User: The target is the bacterial NADH-quinone oxidoreductase subunit NuoE: MSEAVETKVEEKEIDLAGANEILDHYEDMPGALMPVLQAIQEHYGYIPEPTVHLAAERLNVYTSQIFGVLTFYAQFHLEPRGKYIIRVCKGTACHVRGANRIGDTIKERLGVGHAETTEDLKFTAEYVACIGACGMAPVIMVNDATYGSLTVQKMNEVIDKYVSMD

The starting design is a nanobody: QVQLQESGGGLVQAGGSLRLSCAASGRIDDFLTAGWFRQAPGTEREFVAAIYVSSGSTYYADSVKGRFTISIDKAKNTVYLQMNSLKPEDTAVYYCAALELIGEPSAQLYWGQGTQVTVSS

Predicted complex (target, then binder):
Amino acid sequence: MSEAVETKVEEKEIDLAGANEILDHYEDMPGALMPVLQAIQEHYGYIPEPTVHLAAERLNVYTSQIFGVLTFYAQFHLEPRGKYIIRVCKGTACHVRGANRIGDTIKERLGVGHAETTEDLKFTAEYVACIGACGMAPVIMVNDATYGSLTVQKMNEVIDKYVSMD
Amino acid sequence: QVQLQESGGGLVQAGGSLRLSCAASGRIDDFLTAGWFRQAPGTEREFVAAIYVSSGSTYYADSVKGRFTISIDKAKNTVYLQMNSLKPEDTAVYYCAALELIGEPSAQLYWGQGTQVTVSS
């Protein structure tokens, strides 16, 4: 009985030219890790795992140091993010004024909960403690745009707007 | 605020297995990531493993990949680290960590008190 040897290579073909150029610029600088990671994220929109291994090798640091930064500093993302980041306030003022219904609307329309991204990479939802606009509760942000005094109807109108956009 | 409590550490022979638990006082669904760090005497605390709570994506230090498995049980608000094929160099205090998004400008990083793992040769 022959065993079927299936080499499952799940390759995410990441073009490393950008990461190599970034590393060419920074690799001899003291404290290069943070600037390199920031530049990689700016270039790719997130930190692809192959770039972690490349940076570890070229900066002569352990991957454990890099993953520790990436997974426990909120500014860095190891997974692709949606084009539109919907930040929903879950603070006390928004909770009392019905933020649950706003979150439910997002889940119903887009199929995503906290820290989830739609499969088409169009939307990411995040629930945060404070957006800094509690007087406008219930409030969300979509990227840099703020939408306050939300009802379910207004939330659907905001979603309709962005769904129609590319 | 949120408290993390590790358990399951102890003394084990090389080649053995151990499972660490980290119970969270708050809802684990509120975290972006959870994970484990370790610190041996005379060294800096180092990353071991992390899990993105929502997606379930996991990341490991090269030194433990293939031997350690991080997982979560959302119903019990608990993060686990299954440690197999243990080596003396795995001897360290293991710390649970979790990251919660606070909003502008920041996130909150929570740490447990640590649990000792000692691997004898």

How does it sit on the target?

Advisor: Its framework residues F37 and F47, with A50, A97, L99 and L109, surround the target's helical F72. CDR2 meets target L78, E79 and E116, CDR3 pairs with the backbone of target A129 and C130, and binder D30 and E100 form salt bridges with target K90. Numbering runs sequentially along each chain, without an antibody scheme. Every structure and change in binding here is computed rather than measured.

User: What does S54G in the binder's CDR2 do?

Advisor: Predicted affinity rises, and this variant becomes the incumbent, the design that further edits build on. S54 hydrogen-bonds to target E116 and the H114 backbone, whereas glycine only grazes that stretch. Meanwhile, binder L101 gains packing on target V128. Removing the side chain may let the loops settle more comfortably.

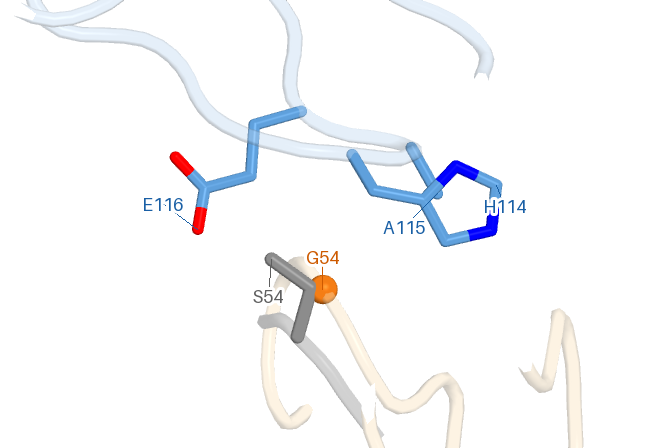
S54G beside target H114, A115 and E116, with the old side chain gray, the new one orange and target residues blue. The close-ups each come from a single predicted structure, whose polar contacts are dashed; the text goes by what most predictions agree on, which may be fewer bonds.

User: What about Y59L, also in CDR2?

Advisor: It is expected to hurt badly, so Y59 stays. Tyrosine lies against target E49, F67 and L78, and leucine keeps F67 and L78 but loses E49. The ring's reach and flat face probably suit this surface better than a shorter, branched chain.

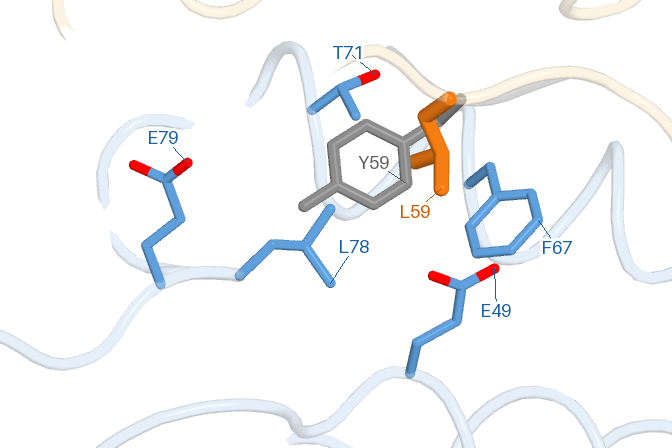
Y59L among target E49, F67, T71, L78 and E79.

User: And A34P with S55N?

Advisor: This variant is far less likely to bind, by the model, and is dropped. In the incumbent, A34 in CDR1 brushes target F72 and S55 hydrogen-bonds to target E79. The variant cannot be placed reliably, so its contacts are unknown. Proline may distort the backbone, but either edit could be responsible.

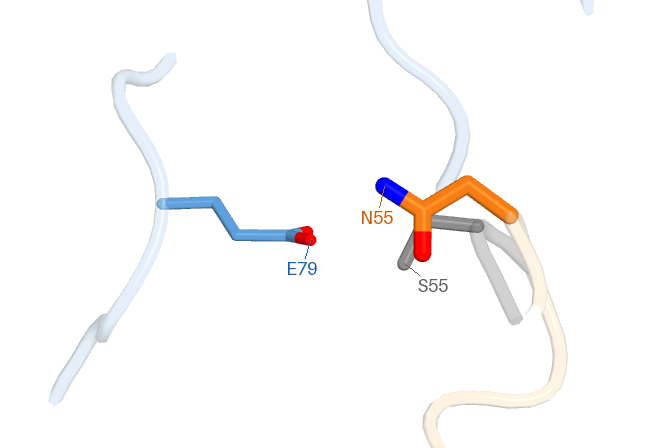
S55N near target E79, with the variant laid onto the earlier design's pose.

User: How does S106T in CDR3 fare?

Advisor: Predicted affinity is about level, and the incumbent stands. Neither serine nor threonine makes lasting contact with the target here, so the extra methyl group presumably has little to act on.

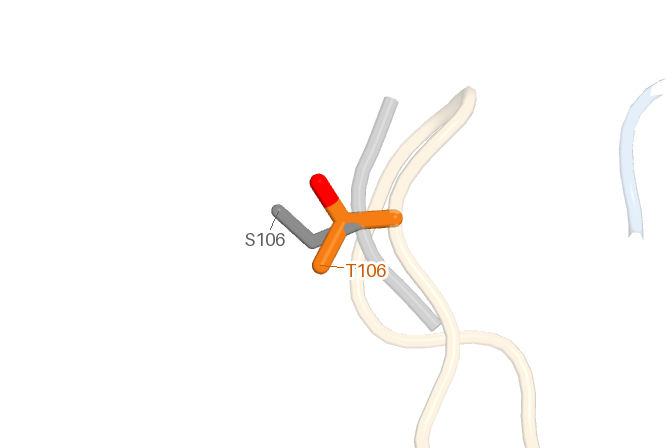
S106T, with no target residue close enough to draw.

User: What happens with D29K, S55R, I102E and L109F together?

Advisor: Predicted affinity falls sharply, and none is kept. R55 turns the hydrogen bond with target E79 into a salt bridge, F109 still rests on target F72, and K29 gives up a faint touch on target H114. E102 loses isoleucine's backbone bonds to target A129 and C130, and only skims H114 and Y127. Binder L101 also leaves target V128, and binder E104 loses a salt bridge with target R87. A dislodged CDR3 is a plausible cause, though no edit is isolated.

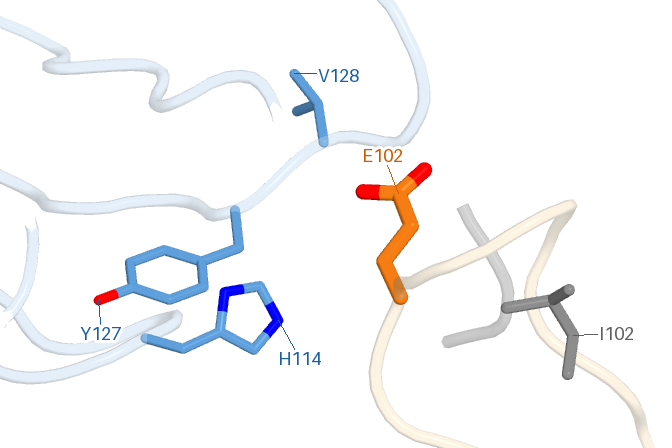
I102E near target H114, Y127 and V128, with the old binder laid onto the new pose.

User: What does G35W in CDR1 do?

Advisor: By the model, it makes binding much less likely, so glycine remains. G35 sits just within reach of target F72, and with tryptophan no dependable arrangement emerges. A bulky ring probably takes up the space that F72 needs.

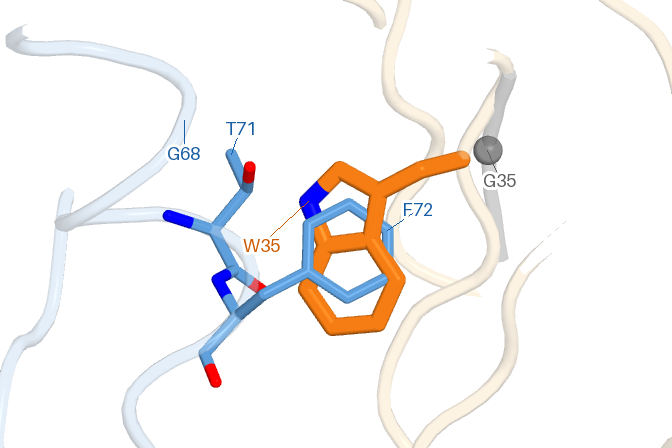
G35W beside target G68, T71 and F72.

User: And R27E, A50I, G54Q and Y59V?

Advisor: Together they are expected to hurt greatly, and are set aside. In the incumbent, A50 lies against target T71 and F72, Y59 covers target E49, F67 and L78, and G54 grazes target H114 to E116. R27E could relieve repulsion from target K90, but the variant's placement is too uncertain to tell. Losing the Y59 ring fits the Y59L result, although the other edits may contribute.

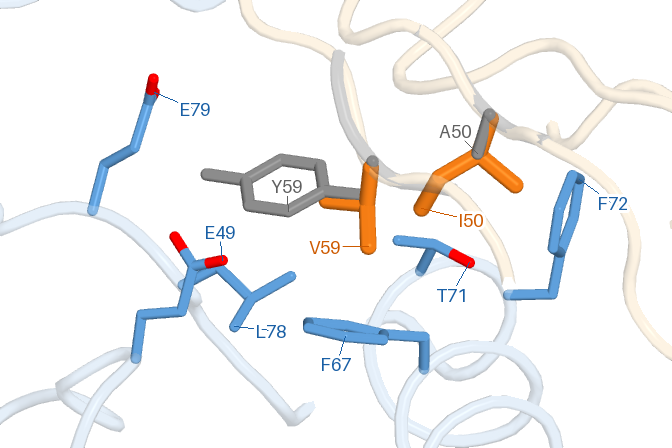
Y59V and A50I among target E49, F67, T71, F72, L78 and E79.

User: How about A34F with L101W?

Advisor: There is a large fall in predicted affinity, and the incumbent holds. A34 lies at the edge of target F72, and L101 rests on target E126 and V128. With both enlarged, the model finds no trustworthy complex. Crowding is possible at either site.

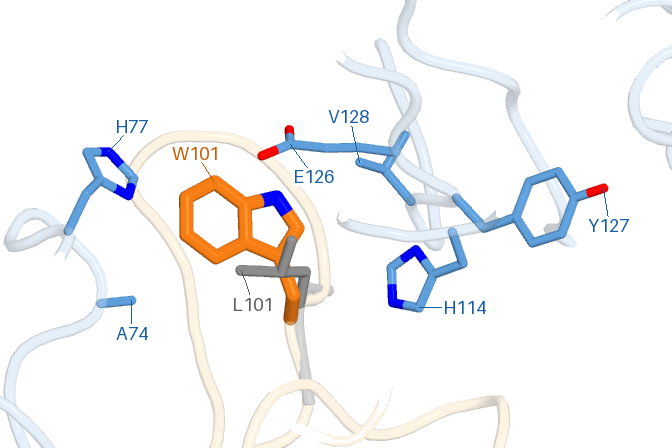
L101W near target A74, H77, H114, E126, Y127 and V128.

User: What of G35N, Y52L, L99I and G103I?

Advisor: Predicted affinity falls steeply, so these are discarded. Beforehand, Y52 hydrogen-bonds to the backbone of target L78, L99 presses on target F72 and A74, G35 brushes F72, and G103 brushes target V128 and C130. The new contacts cannot be read with confidence. Side chains may fit poorly where the glycines sit, but the edits cannot be separated.

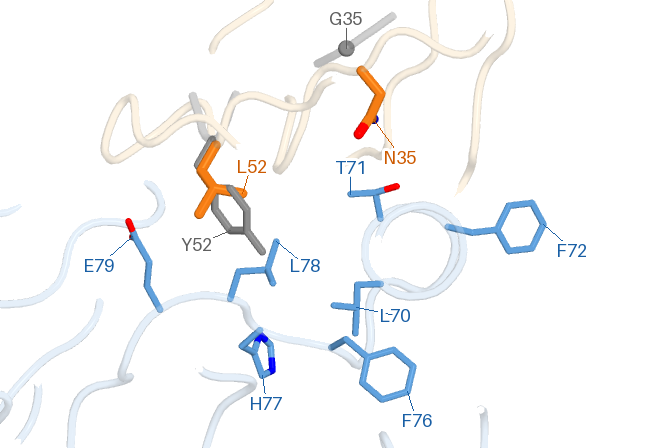
Y52L and G35N near target L70 to F72 and F76 to E79.

User: What does I102L do alone?

Advisor: It is expected neither to help nor to hurt, and I102 stays. Leucine keeps the backbone bond to target C130 but loses the bond and packing at A129. Since this position works largely through its main chain, similar hydrophobic side chains may be interchangeable.

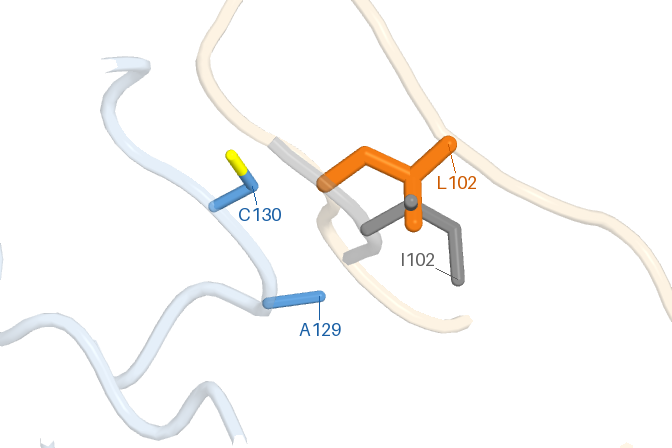
I102L beside target A129 and C130.

User: And T33Q with L99K?

Advisor: The pair leaves the nanobody far less likely to bind, by the model, and is rejected. T33 hydrogen-bonds to the backbone of target T71, and L99 covers target F72 and A74. The variant has no reliable docking. A charge against that hydrophobic patch could be costly, as could a longer side chain in place of threonine.

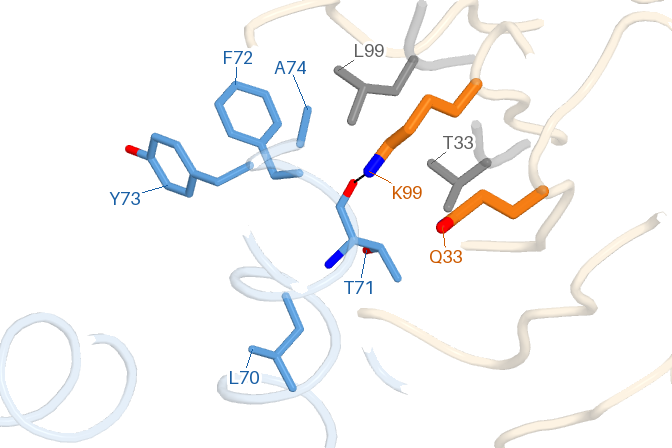
L99K and T33Q beside target L70 to A74.

User: How does A34M fare?

Advisor: Predicted affinity hardly moves, so alanine is retained. Methionine also only brushes target F72, while binder T33 gains packing there. Position 34 apparently tolerates a larger, flexible side chain, which leaves open whether proline or phenylalanine would fit.

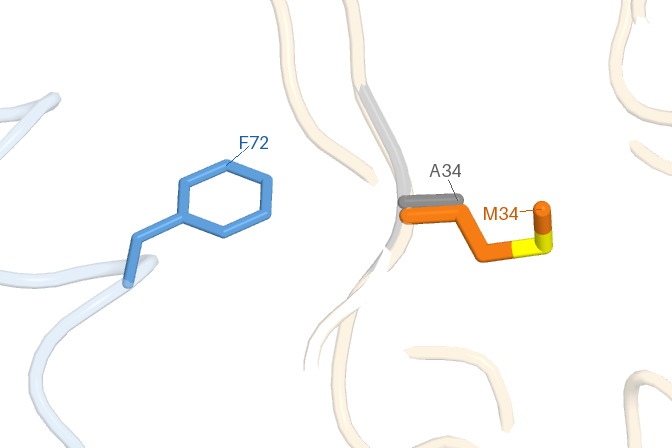
A34M near target F72.

User: What about D30T with L32R in CDR1?

Advisor: These are expected to help, and both join S54G in the incumbent. T30 trades the salt bridge with target K90 for packing on Y127 and V128. L32 merely grazes target H114 and A115, whereas R32 hydrogen-bonds to the backbone of target L70, T71, Y73, A74 and F76. Arginine suits the carbonyl oxygens exposed where a helix ends. Binder T33 also gains packing on target T71 and F72, and binder Y59 on T71. The arginine network is an appealing explanation, but neither edit appears alone.

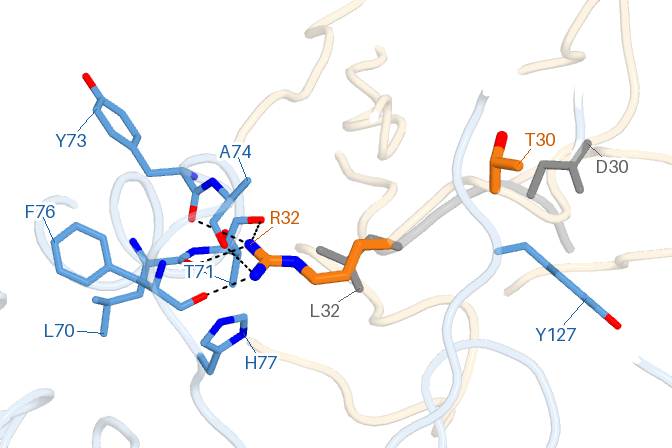
L32R and D30T with target L70, T71, Y73, A74, F76, H77 and Y127.

User: And F31L, Y52L, G103S and A107G?

Advisor: Predicted affinity rises, making this variant the incumbent. L31 keeps the bond from its backbone to target H114, and position 107 still just brushes target A74. L52 loses tyrosine's hold on target L78 but stays against E79. S103, where glycine only skims target V128, pairs with the backbone of target C130, and binder P105 and S106 gain backbone bonds to target Q75 and A74, respectively. Binder R32 loses its bond to target Y73, and binder E104 loses target R87. Better backbone pairing along CDR3 may outweigh those losses. Y52L also occurs in a rejected variant, so a group's outcome need not apply to each member.

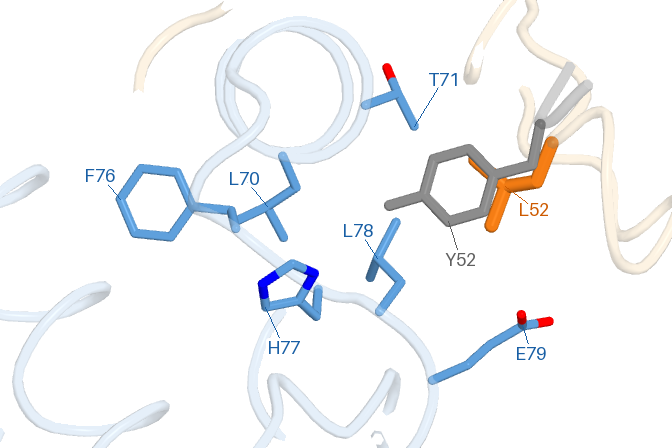
Y52L near target L70, T71 and F76 to E79.

User: What does I102V do?

Advisor: The variant is about as likely to bind, by the model, and is not adopted. In this incumbent, I102 only lightly touches target V128, A129 and C130, and valine does the same. As with leucine, the exact hydrophobic shape seems unimportant.

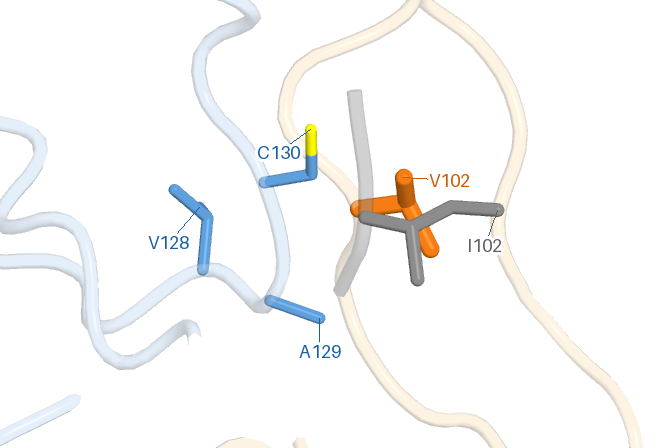
I102V beside target V128, A129 and C130.

User: How about D29E, S57R, P105G and S106I?

Advisor: Predicted affinity is essentially unchanged, and the incumbent stays. E29 remains peripheral, adding a faint touch on target N100. R57 swaps a hydrogen bond with target E79 for salt bridges with E11 and E49. G105 and I106 lose the backbone bonds to target Q75 and A74. Elsewhere, binder I102 bonds to target A129 and binder E104 regains target R87, while binder R32 and L101 lose target A74 and V128, respectively. The gains and losses may cancel.

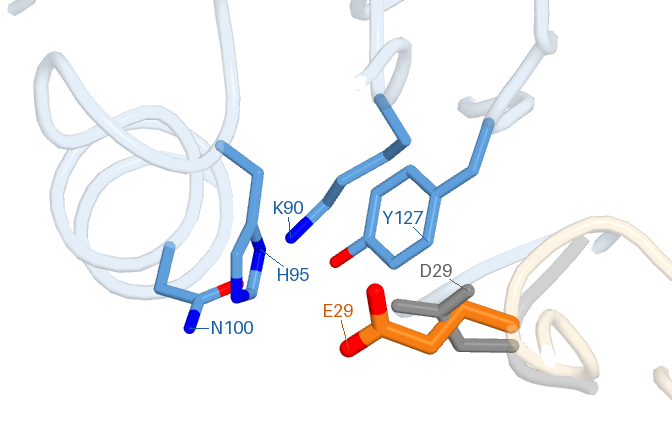
D29E near target K90, H95, N100 and Y127.

User: Which design is best overall?

Advisor: The one carrying D30T, F31L, L32R, Y52L, S54G, G103S and A107G has a confidently modelled interface and predicted affinity far above the start. Its sequence is: QVQLQESGGGLVQAGGSLRLSCAASGRIDTLRTAGWFRQAPGTEREFVAAILVGSGSTYYADSVKGRFTISIDKAKNTVYLQMNSLKPEDTAVYYCAALELISEPSGQLYWGQGTQVTVSS

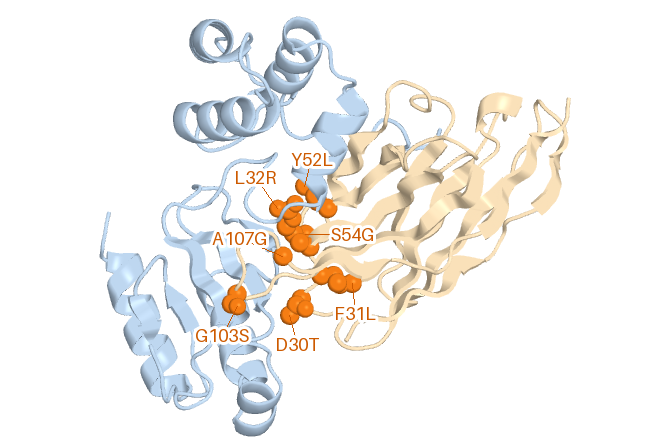
The final complex, with the target pale blue, the binder pale orange and side chains that differ from the start as orange spheres.

User: What does this target want from a binder?

Advisor: The predictions favor a hydrophobic cradle for target T71 and F72, built from binder F37, F47, A50, A97, L99 and L109, with aromatic Y59 against target F67 and L78. They also favor hydrogen bonds to exposed target backbone: R32 and T33 at the helix end, and the CDR3 main chain along target A74, Q75, A129 and C130. Binder T30 and L101 cover target V128, serines at 55 and 57 meet target E79, and glycine is preferred to serine at 54. Of the retained edits, only S54G is supported on its own.

The predictions argue most directly against bulk at binder position 35 and against replacing the ring at 59. With less certainty, because those edits come in groups, they also disfavor charge at 99 or 102, proline at 34 and tryptophan at 101.